# A minibinder against a GyrI-like protein from Lachnospiraceae

The surface our binder covers is a stretch of strands flanked by helices and loops, where aromatic and aliphatic side chains mingle with charged ones. It belongs to a GyrI-like small molecule binding domain-containing protein from Lachnospiraceae.

Target sequence: MNKITISENKTLKLQNVISCSVDLTSEEERFDEKINKMNIAIRTHGGKQVGPLIQYSSVKVNENNEPDLDMRFMLQSDNYIHGMDGEYNMDSVIRVKNCLYARYFGPESKVKFAYDKLGVYAFENDIELDGSNYTVFVDQNEENETLLADIFMPVKE

We begin with this three-helix, 76-residue minibinder: MSAFKRRALELIAAIKEAAKNGDEEELSRVTNELFAHVAREASRYSFKSAAEALGLDIETVKRRHIEAYERNIREQ

Here is the predicted structure of the unmutated complex.
């Protein structure tokens, strides 16, 4: 297992972002189809994907102790795309400041260690995280099932 | 129901239970399990689905994505 170094005060800047919600409870929703459709939608609307797939994930507990789960896939395009179908959000810029950051390289089956290390670091340093994260799938090797991922966890303001 | 979906539903239920009980330690633990569970599945399609959708070889797709991302990192 490669060493996981935690950094503070990292900024993730994304440009021309297409995003869609992920419903984990849906029997009909499949990740391969959803990501495929996103890429086709970008291309057919005059865009070209630049950069890797990003997973946005959030779990926040409301005043009634009920969790609010928000899962999204995000892709960046080389231009701002107009006229996308209503299931997609378009943002010209997303800037996520003041993140805890870790780079994970290793078996995809063990990526949880990176999330855990970020959580332990936050706890040990009295840092309150906002409950969300951005996971950038920088590289993936199917033959040996390894993943290079950058994980950004915003500090609560 | 697929194994992926079954486990995701189990983790969502565990998150709801931990939140209901005010068990912050358990909530953090099962939340990270869910994040990782989703990431493992999504990573499998991050390049393959894009390559299939665009009719491009996967190495061309990877080169474009990595080059763009490394440029972005240099600006931070």
């Amino acid at each position: 297992m490669n060493k996981i170094t935690i950094s503070e005060n990292k900024t993730l800047k994304l440009q021309n972002v297409i995003s869609c919600s992920v419903d984990l409870t849906s029997e009909e929703e499949r990740f391969d189809e959803k990501i495929n459709k996103m890429n086709i939608a970008i291309r057919t609307h005059g865009g070209k994907q630049v950069g890797p797939l990003i997973q946005y994930s959030s779990v926040k507990v409301n005043e009634n102790n009920e969790p609010d789960l928000d899962m999204r896939f995000m892709l960046q395009s080389d231009n701002y795309i107009h006229g996308m179908d209503g299931e997609y959000n378009m943002d010209s810029v997303i800037r996520v400041k003041n993140c805890l950051y870790a780079r994970y390289f290793g078996p995809e089956s063990k990526v949880k260690f990176a999330y855990d290390k970020l959580g332990v670091y936050a706890f040990e340093n009295d840092i309150e995280l906002d409950g969300s994260n951005y996971t950038v799938f920088v590289d993936q090797n199917e033959e040996n099932e390894t993943l290079l991922a950058d994980i950004f966890m915003p500090v609560k303001e | 129901m697929s194994a992926f979906k079954r486990r995701a539903l189990e983790l969502i239920a565990a998150i709801k239970e931990a939140a209901k009980n005010g068990d912050e330690e358990e909530l953090s633990r099962v939340t990270n399990e869910l994040f990782a569970h989703v990431a493992r599945e999504a990573s499998r399609y991050s390049f393959k689905s894009a390559a299939e959708a665009l009719g491009l070889d996967i190495e061309t797709v990877k080169r474009r994505h990595i080059e763009a991302y490394e440029r972005n990192i240099r600006e931070q």

All the structures and binding effects here come from computer prediction, with none measured at the bench. Each step mutates the binder and compares it with the baseline, our best design so far.

Step 1. We put lysine in place of Arg44, glycine in place of Ala50, serine in place of Ala53 and phenylalanine in place of His65. The set is predicted to be tolerated. On helix 3, Phe65 still rests against the target's Gly51 and Pro52 but lacks histidine's hydrogen bond to Gln49. On helix 2, position 44 loses its salt bridge to target Glu108. Without a gain, we keep the baseline.

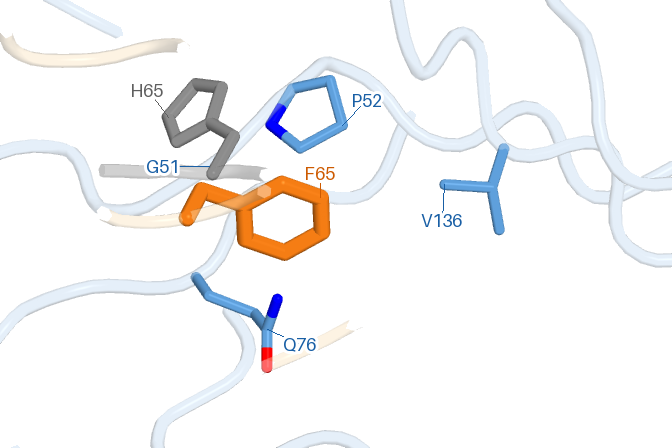
Phenylalanine in place of His65 near target Gly51 and Pro52, with the old side chain gray, the new one orange and target residues blue. Dashes in these pictures mark polar contacts in a single prediction; the text counts only contacts that most of the models share.

Step 2. Next come asparagine in place of both Lys5 and Ser46, isoleucine in place of Leu11 and threonine in place of Asn72. The modelled interaction holds steady. Asn46, on helix 2, hydrogen-bonds to the target's Gln140 and the backbone of Leu53 and Phe137, while position 72 loses its bond to target Lys13. Gains and losses may cancel.

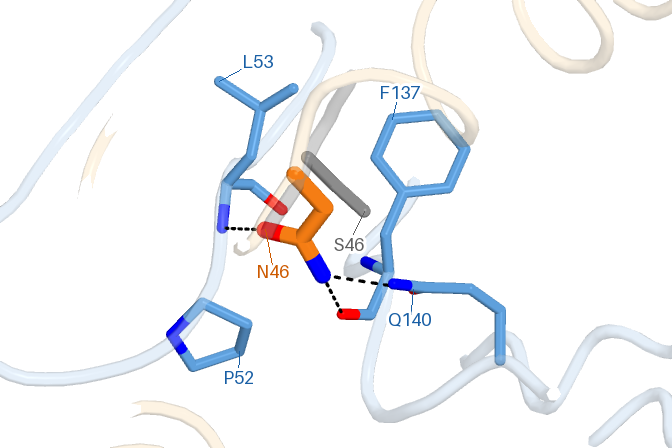
Asparagine in place of Ser46, with target Leu53, Phe137 and Gln140.

Step 3. Methionine in place of Arg74 is predicted to be tolerated. Neither side chain makes lasting contact from the binder's tail, which may be why the charge is dispensable.

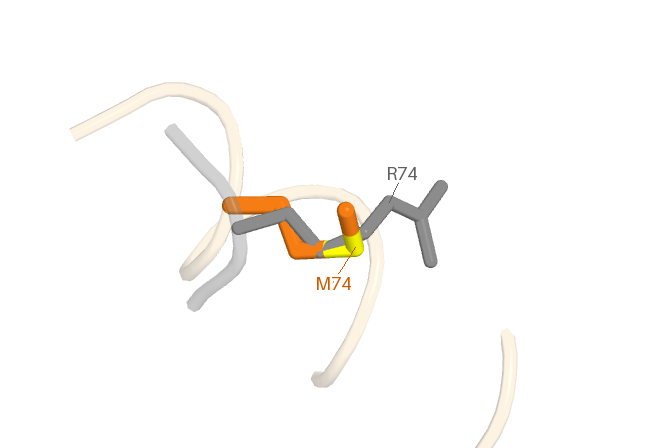
Methionine in place of Arg74, with no target residue close enough to draw.

Step 4. We try lysine in place of Ala19, methionine in place of Phe35, glutamine in place of Arg44 and leucine in place of Lys62. The modelled interaction gets weaker. On helix 2, Met35 misses the target's Ser58, Val59 and Met71, all touched by the ring. Salt bridges from positions 44 and 62 to target Glu108 and Asp139 also disappear. A flexible chain probably fills the ring's space poorly, but we cannot separate that from the lost charges.

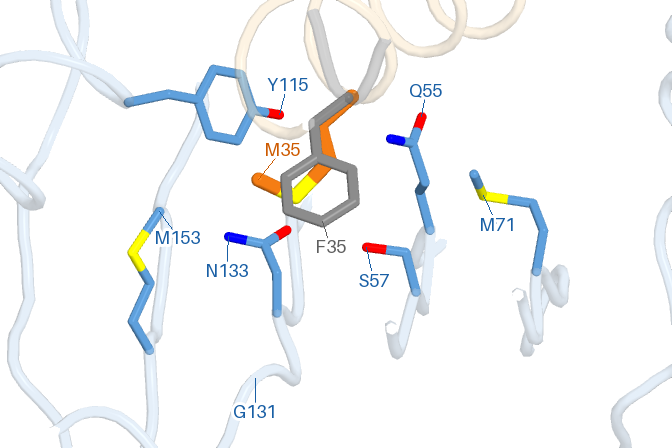
Methionine in place of Phe35, with target Ser57, Met71, Tyr115 and Asn133.

Step 5. Now take glutamine in place of Ala36, methionine in place of both Ala39 and Phe47, and proline in place of Ala68. Predicted binding is about the same. Met39 extends from helix 2 to the target's Val111, Thr135 and Leu147, suggesting spare room there. Meanwhile, position 47 lets go of target Val138 and Gln140, and position 68 of Val50.

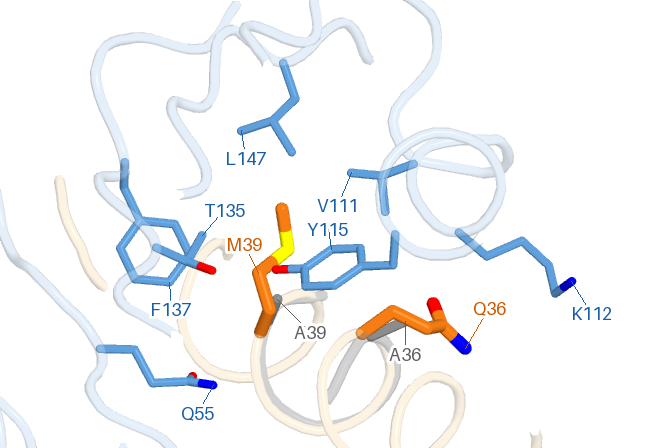
Methionine in place of Ala39 and glutamine in place of Ala36, with target Val111, Tyr115 and Phe137.

Step 6. Aspartate in place of Gln76 leaves the modelled interaction essentially unchanged. This terminal residue only grazes target Thr11 before and after, so the new charge apparently has little to engage.

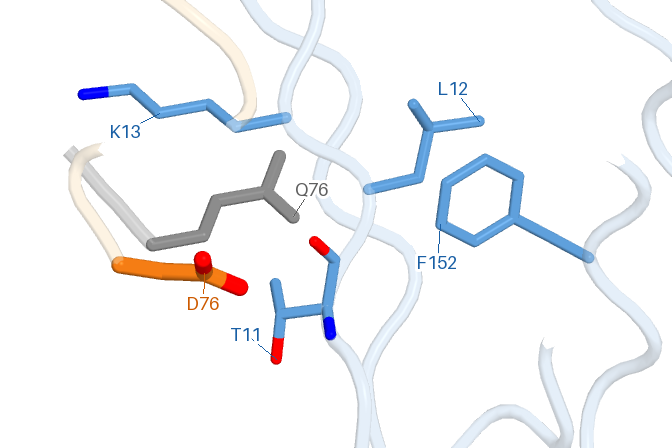
Aspartate in place of Gln76, with target Thr11, Leu12 and Lys13.

Step 7. Methionine in place of Leu54, on helix 2, is predicted to be tolerated. Leucine leans on the target's Arg43, whereas methionine merely brushes Arg43 and Lys48. That packing seems to contribute little.

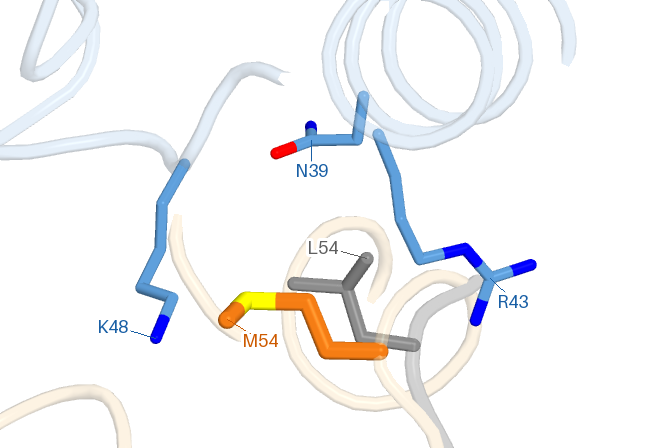
Methionine in place of Leu54, with target Asn39, Arg43 and Lys48.

Step 8. With arginine in place of Lys48, the modelled interaction stays level. Arginine reaches from helix 2 to form a salt bridge with target Glu142, where lysine had no regular partner. Pairing charges means shedding water, which may offset the attraction.

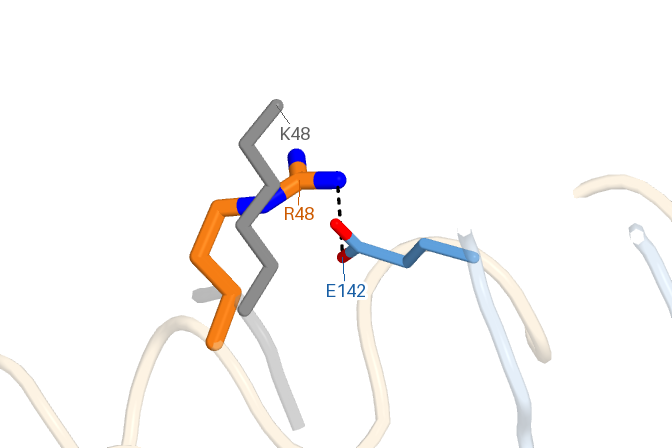
Arginine in place of Lys48, with target Glu142.

Step 9. Alanine in place of Glu33 is predicted to be tolerated. Both residues touch the target's Lys112 from helix 2. Glutamate makes no salt bridge there, so a methyl group may do much the same job.

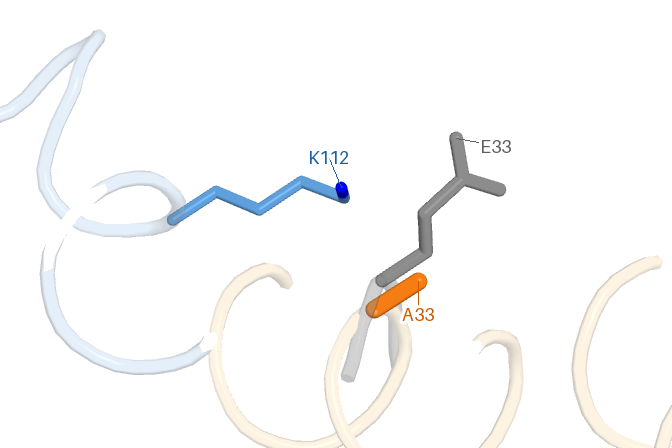
Alanine in place of Glu33, with target Lys112.

Step 10. On helix 3, arginine in place of Tyr69 hardly moves the prediction. Arginine gains a salt bridge to target Asp150 and a hydrogen bond to Tyr101. However, it gives up the ring's contacts with target Pro52 and Val136 and approaches the positively charged Arg103, plausibly an even trade.

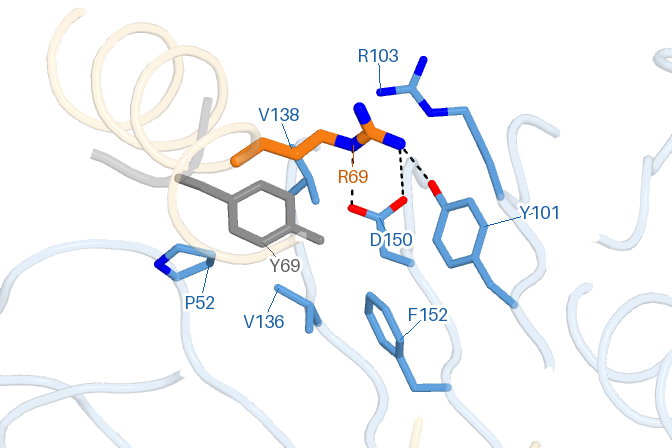
Arginine in place of Tyr69, with target Tyr101, Arg103 and Asp150.

Step 11. We combine glutamate in place of Ala19, tyrosine in place of Arg40, asparagine in place of Ser43 and threonine in place of Ser49. Together they are predicted to be tolerated. Each keeps its target neighbours, which fits the result. Thr49 lies against the target's Asp32, Ile35 and Asn36, though without serine's hydrogen bond to the Asp32 backbone.

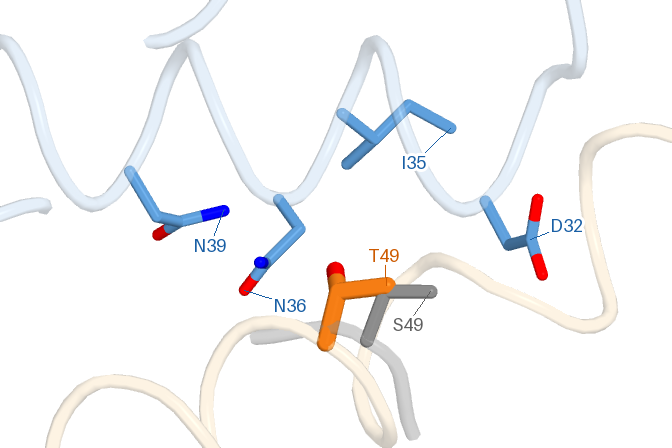
Threonine in place of Ser49, with target Asp32, Ile35 and Asn36.

Step 12. Still working from the starting design, we put alanine in place of Ser46. The modelled interaction gets stronger, and this becomes the baseline. Both residues sit against the target's Leu53 and Phe137, so contacts alone do not explain it. Perhaps these hydrophobic neighbours prefer to be rid of a hydroxyl that has no partner on the target. The asparagine in step 2 may compensate for its polarity through hydrogen bonds.

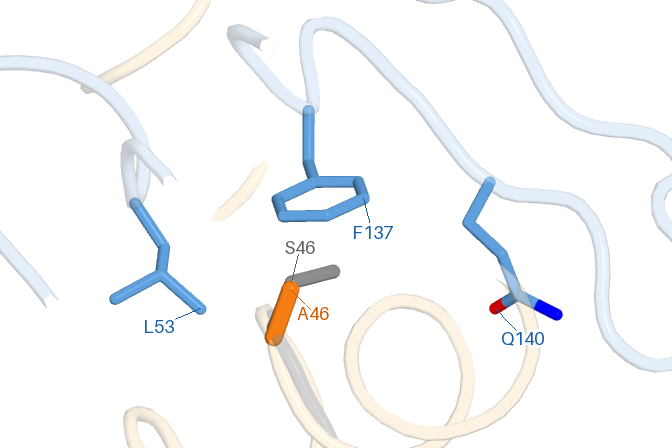
Alanine in place of Ser46, with target Leu53, Phe137 and Gln140.

Step 13. We add leucine in place of Lys16, tyrosine in place of both Ala50 and Lys62, and aspartate in place of Glu70. The combination is predicted to be damaging. Tyr50 meets target Gln49, while Tyr62 trades lysine's bonds with target Asp139 and Gln140 for contacts with Gly51, Pro52 and Val138. The other mutations keep their partners. Losing lysine or crowding in two rings could be responsible, but neither is isolated.

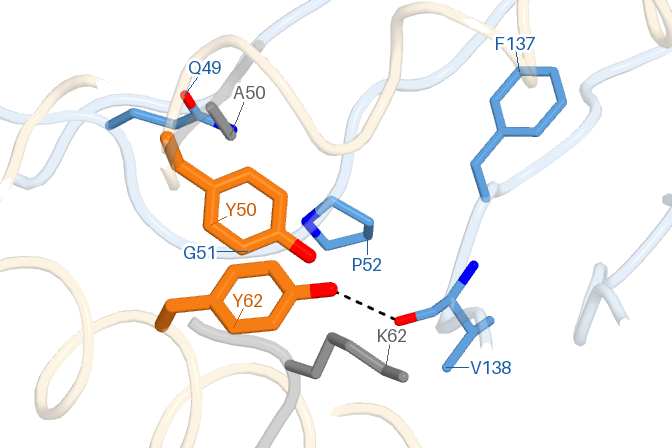
Tyrosine in place of both Lys62 and Ala50, with target Gln49, Gly51, Pro52 and Val138.

Step 14. Leucine in place of Phe47 makes little difference to the modelled interaction. The smaller side chain keeps target Gln140 but loses Val138 and Asp139. Gains elsewhere, including binder Lys62 settling against that aspartate, may compensate.

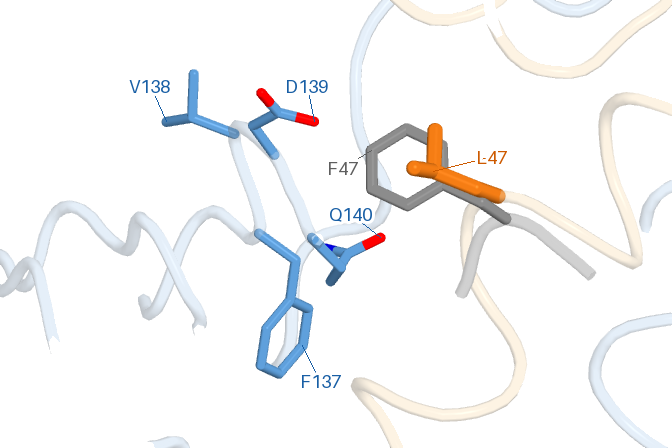
Leucine in place of Phe47, with target Val138, Asp139 and Gln140.

Step 15. On helix 1, arginine in place of Ile12 is predicted to be tolerated. It retains the target's Leu69 and exchanges Leu24 for Thr25. Arginine's hydrocarbon stem can probably supply some of isoleucine's packing.

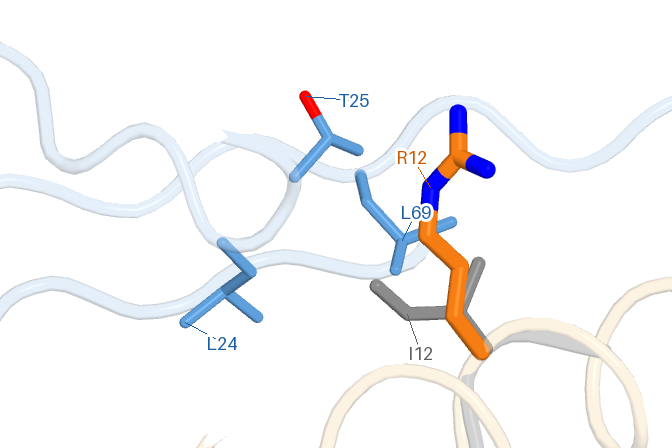
Arginine in place of Ile12, with target Leu24, Thr25 and Leu69.

Step 16. Consider asparagine in place of Leu9, lysine in place of Arg40, aspartate in place of Glu41 and glutamine in place of Arg44. Here the modelled interaction gets weaker. Position 9 largely withdraws from target Thr25, while Lys40 still meets target Glu108 and Ser109, and Asp41 still meets target Phe31. Looser packing may contribute, as may the poorer helix-forming tendency of asparagine and aspartate, but no single cause stands out.

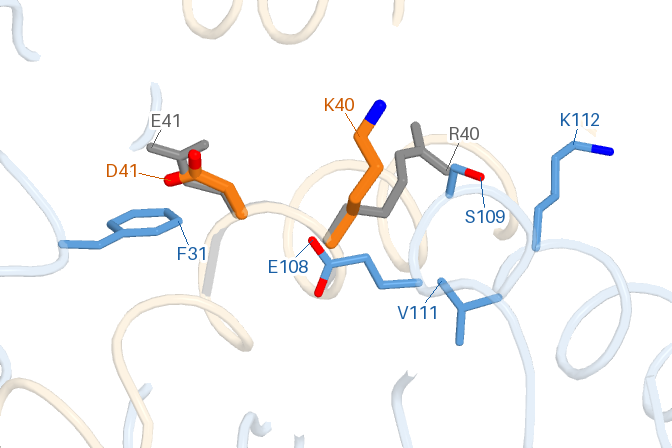
Lysine in place of Arg40 and aspartate in place of Glu41, with target Phe31, Glu108 and Ser109.

Step 17. We try serine in place of Thr31, isoleucine in place of Ser49, glutamate in place of Thr60 and methionine in place of Arg74. The set is predicted to be advantageous, and all four join the baseline. Ile49 forgoes serine's hydrogen bond and lays a larger hydrophobic group against the target's Asp32, Ile35 and Asn36. Ser31 keeps target Val59, and positions 60 and 74 have no lasting contact. Isoleucine may cover its patch better than serine or threonine, but the credit belongs to the group.

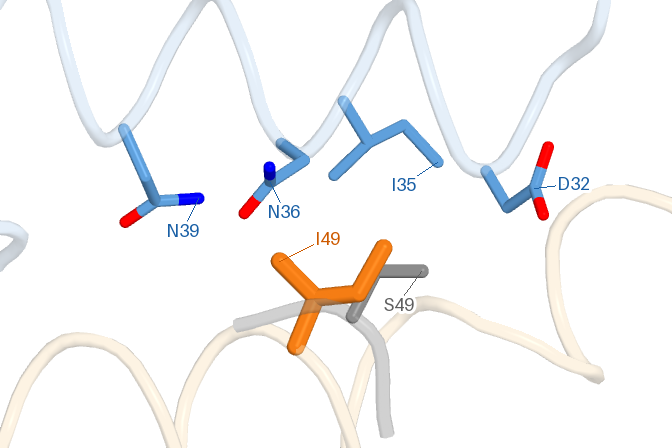
Isoleucine in place of Ser49, with target Asp32, Ile35 and Asn36.

Step 18. Leucine in place of Glu75 leaves predicted binding much as it is, so the baseline stands. The tail loses salt bridges to the target's Lys13 and Arg95, and leucine finds no replacement. Such pairs may be worth little near a chain end.

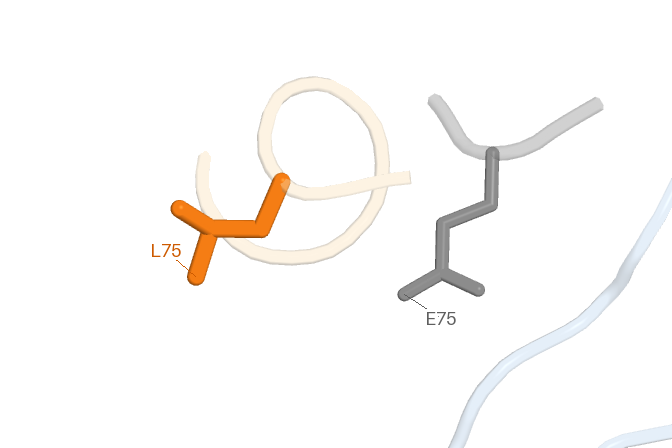
Leucine in place of Glu75, with no target residue close enough to draw.

The best design overall comes from step 17, with Ser31, Ala46, Ile49, Glu60 and Met74. Its modelled interaction is stronger than the starting design's, and its interface is predicted with confidence.

Final sequence: MSAFKRRALELIAAIKEAAKNGDEEELSRVSNELFAHVAREASRYAFKIAAEALGLDIEEVKRRHIEAYERNIMEQ

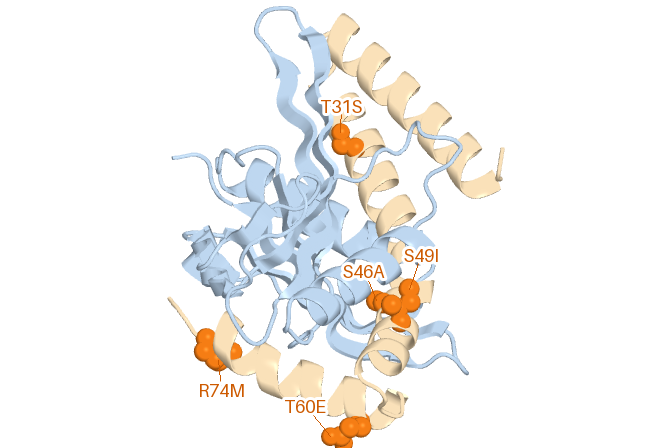
The final complex, with the target pale blue, the binder pale orange and side chains that differ from the start as orange spheres.

So what does this target want? The predictions favor a largely hydrophobic face on helix 2. The binder's aromatic Phe35 sits among target Val59, Met71 and Tyr115, while its compact Val38, Ala39 and Ala42 cover target Phe31 and Phe137. Small, nonpolar alanine at position 46 is the only mutation predicted to help on its own, and bulkier, hydrophobic Ile49 has support as part of a group. On either side, helix 1 covers target Leu24, Pro67 and Leu69, and helix 3 brings Lys62 to target Asp139 and Gln140, and Tyr69 to target Pro52 and Asp150.

The predictions suggest caution about replacing the binder's Phe35 or Lys62, adding a ring at position 50, or combining shorter polar residues at positions 9, 40, 41 and 44, although each warning rests on grouped mutations. Adding or removing a peripheral salt bridge by itself does little for the modelled interaction.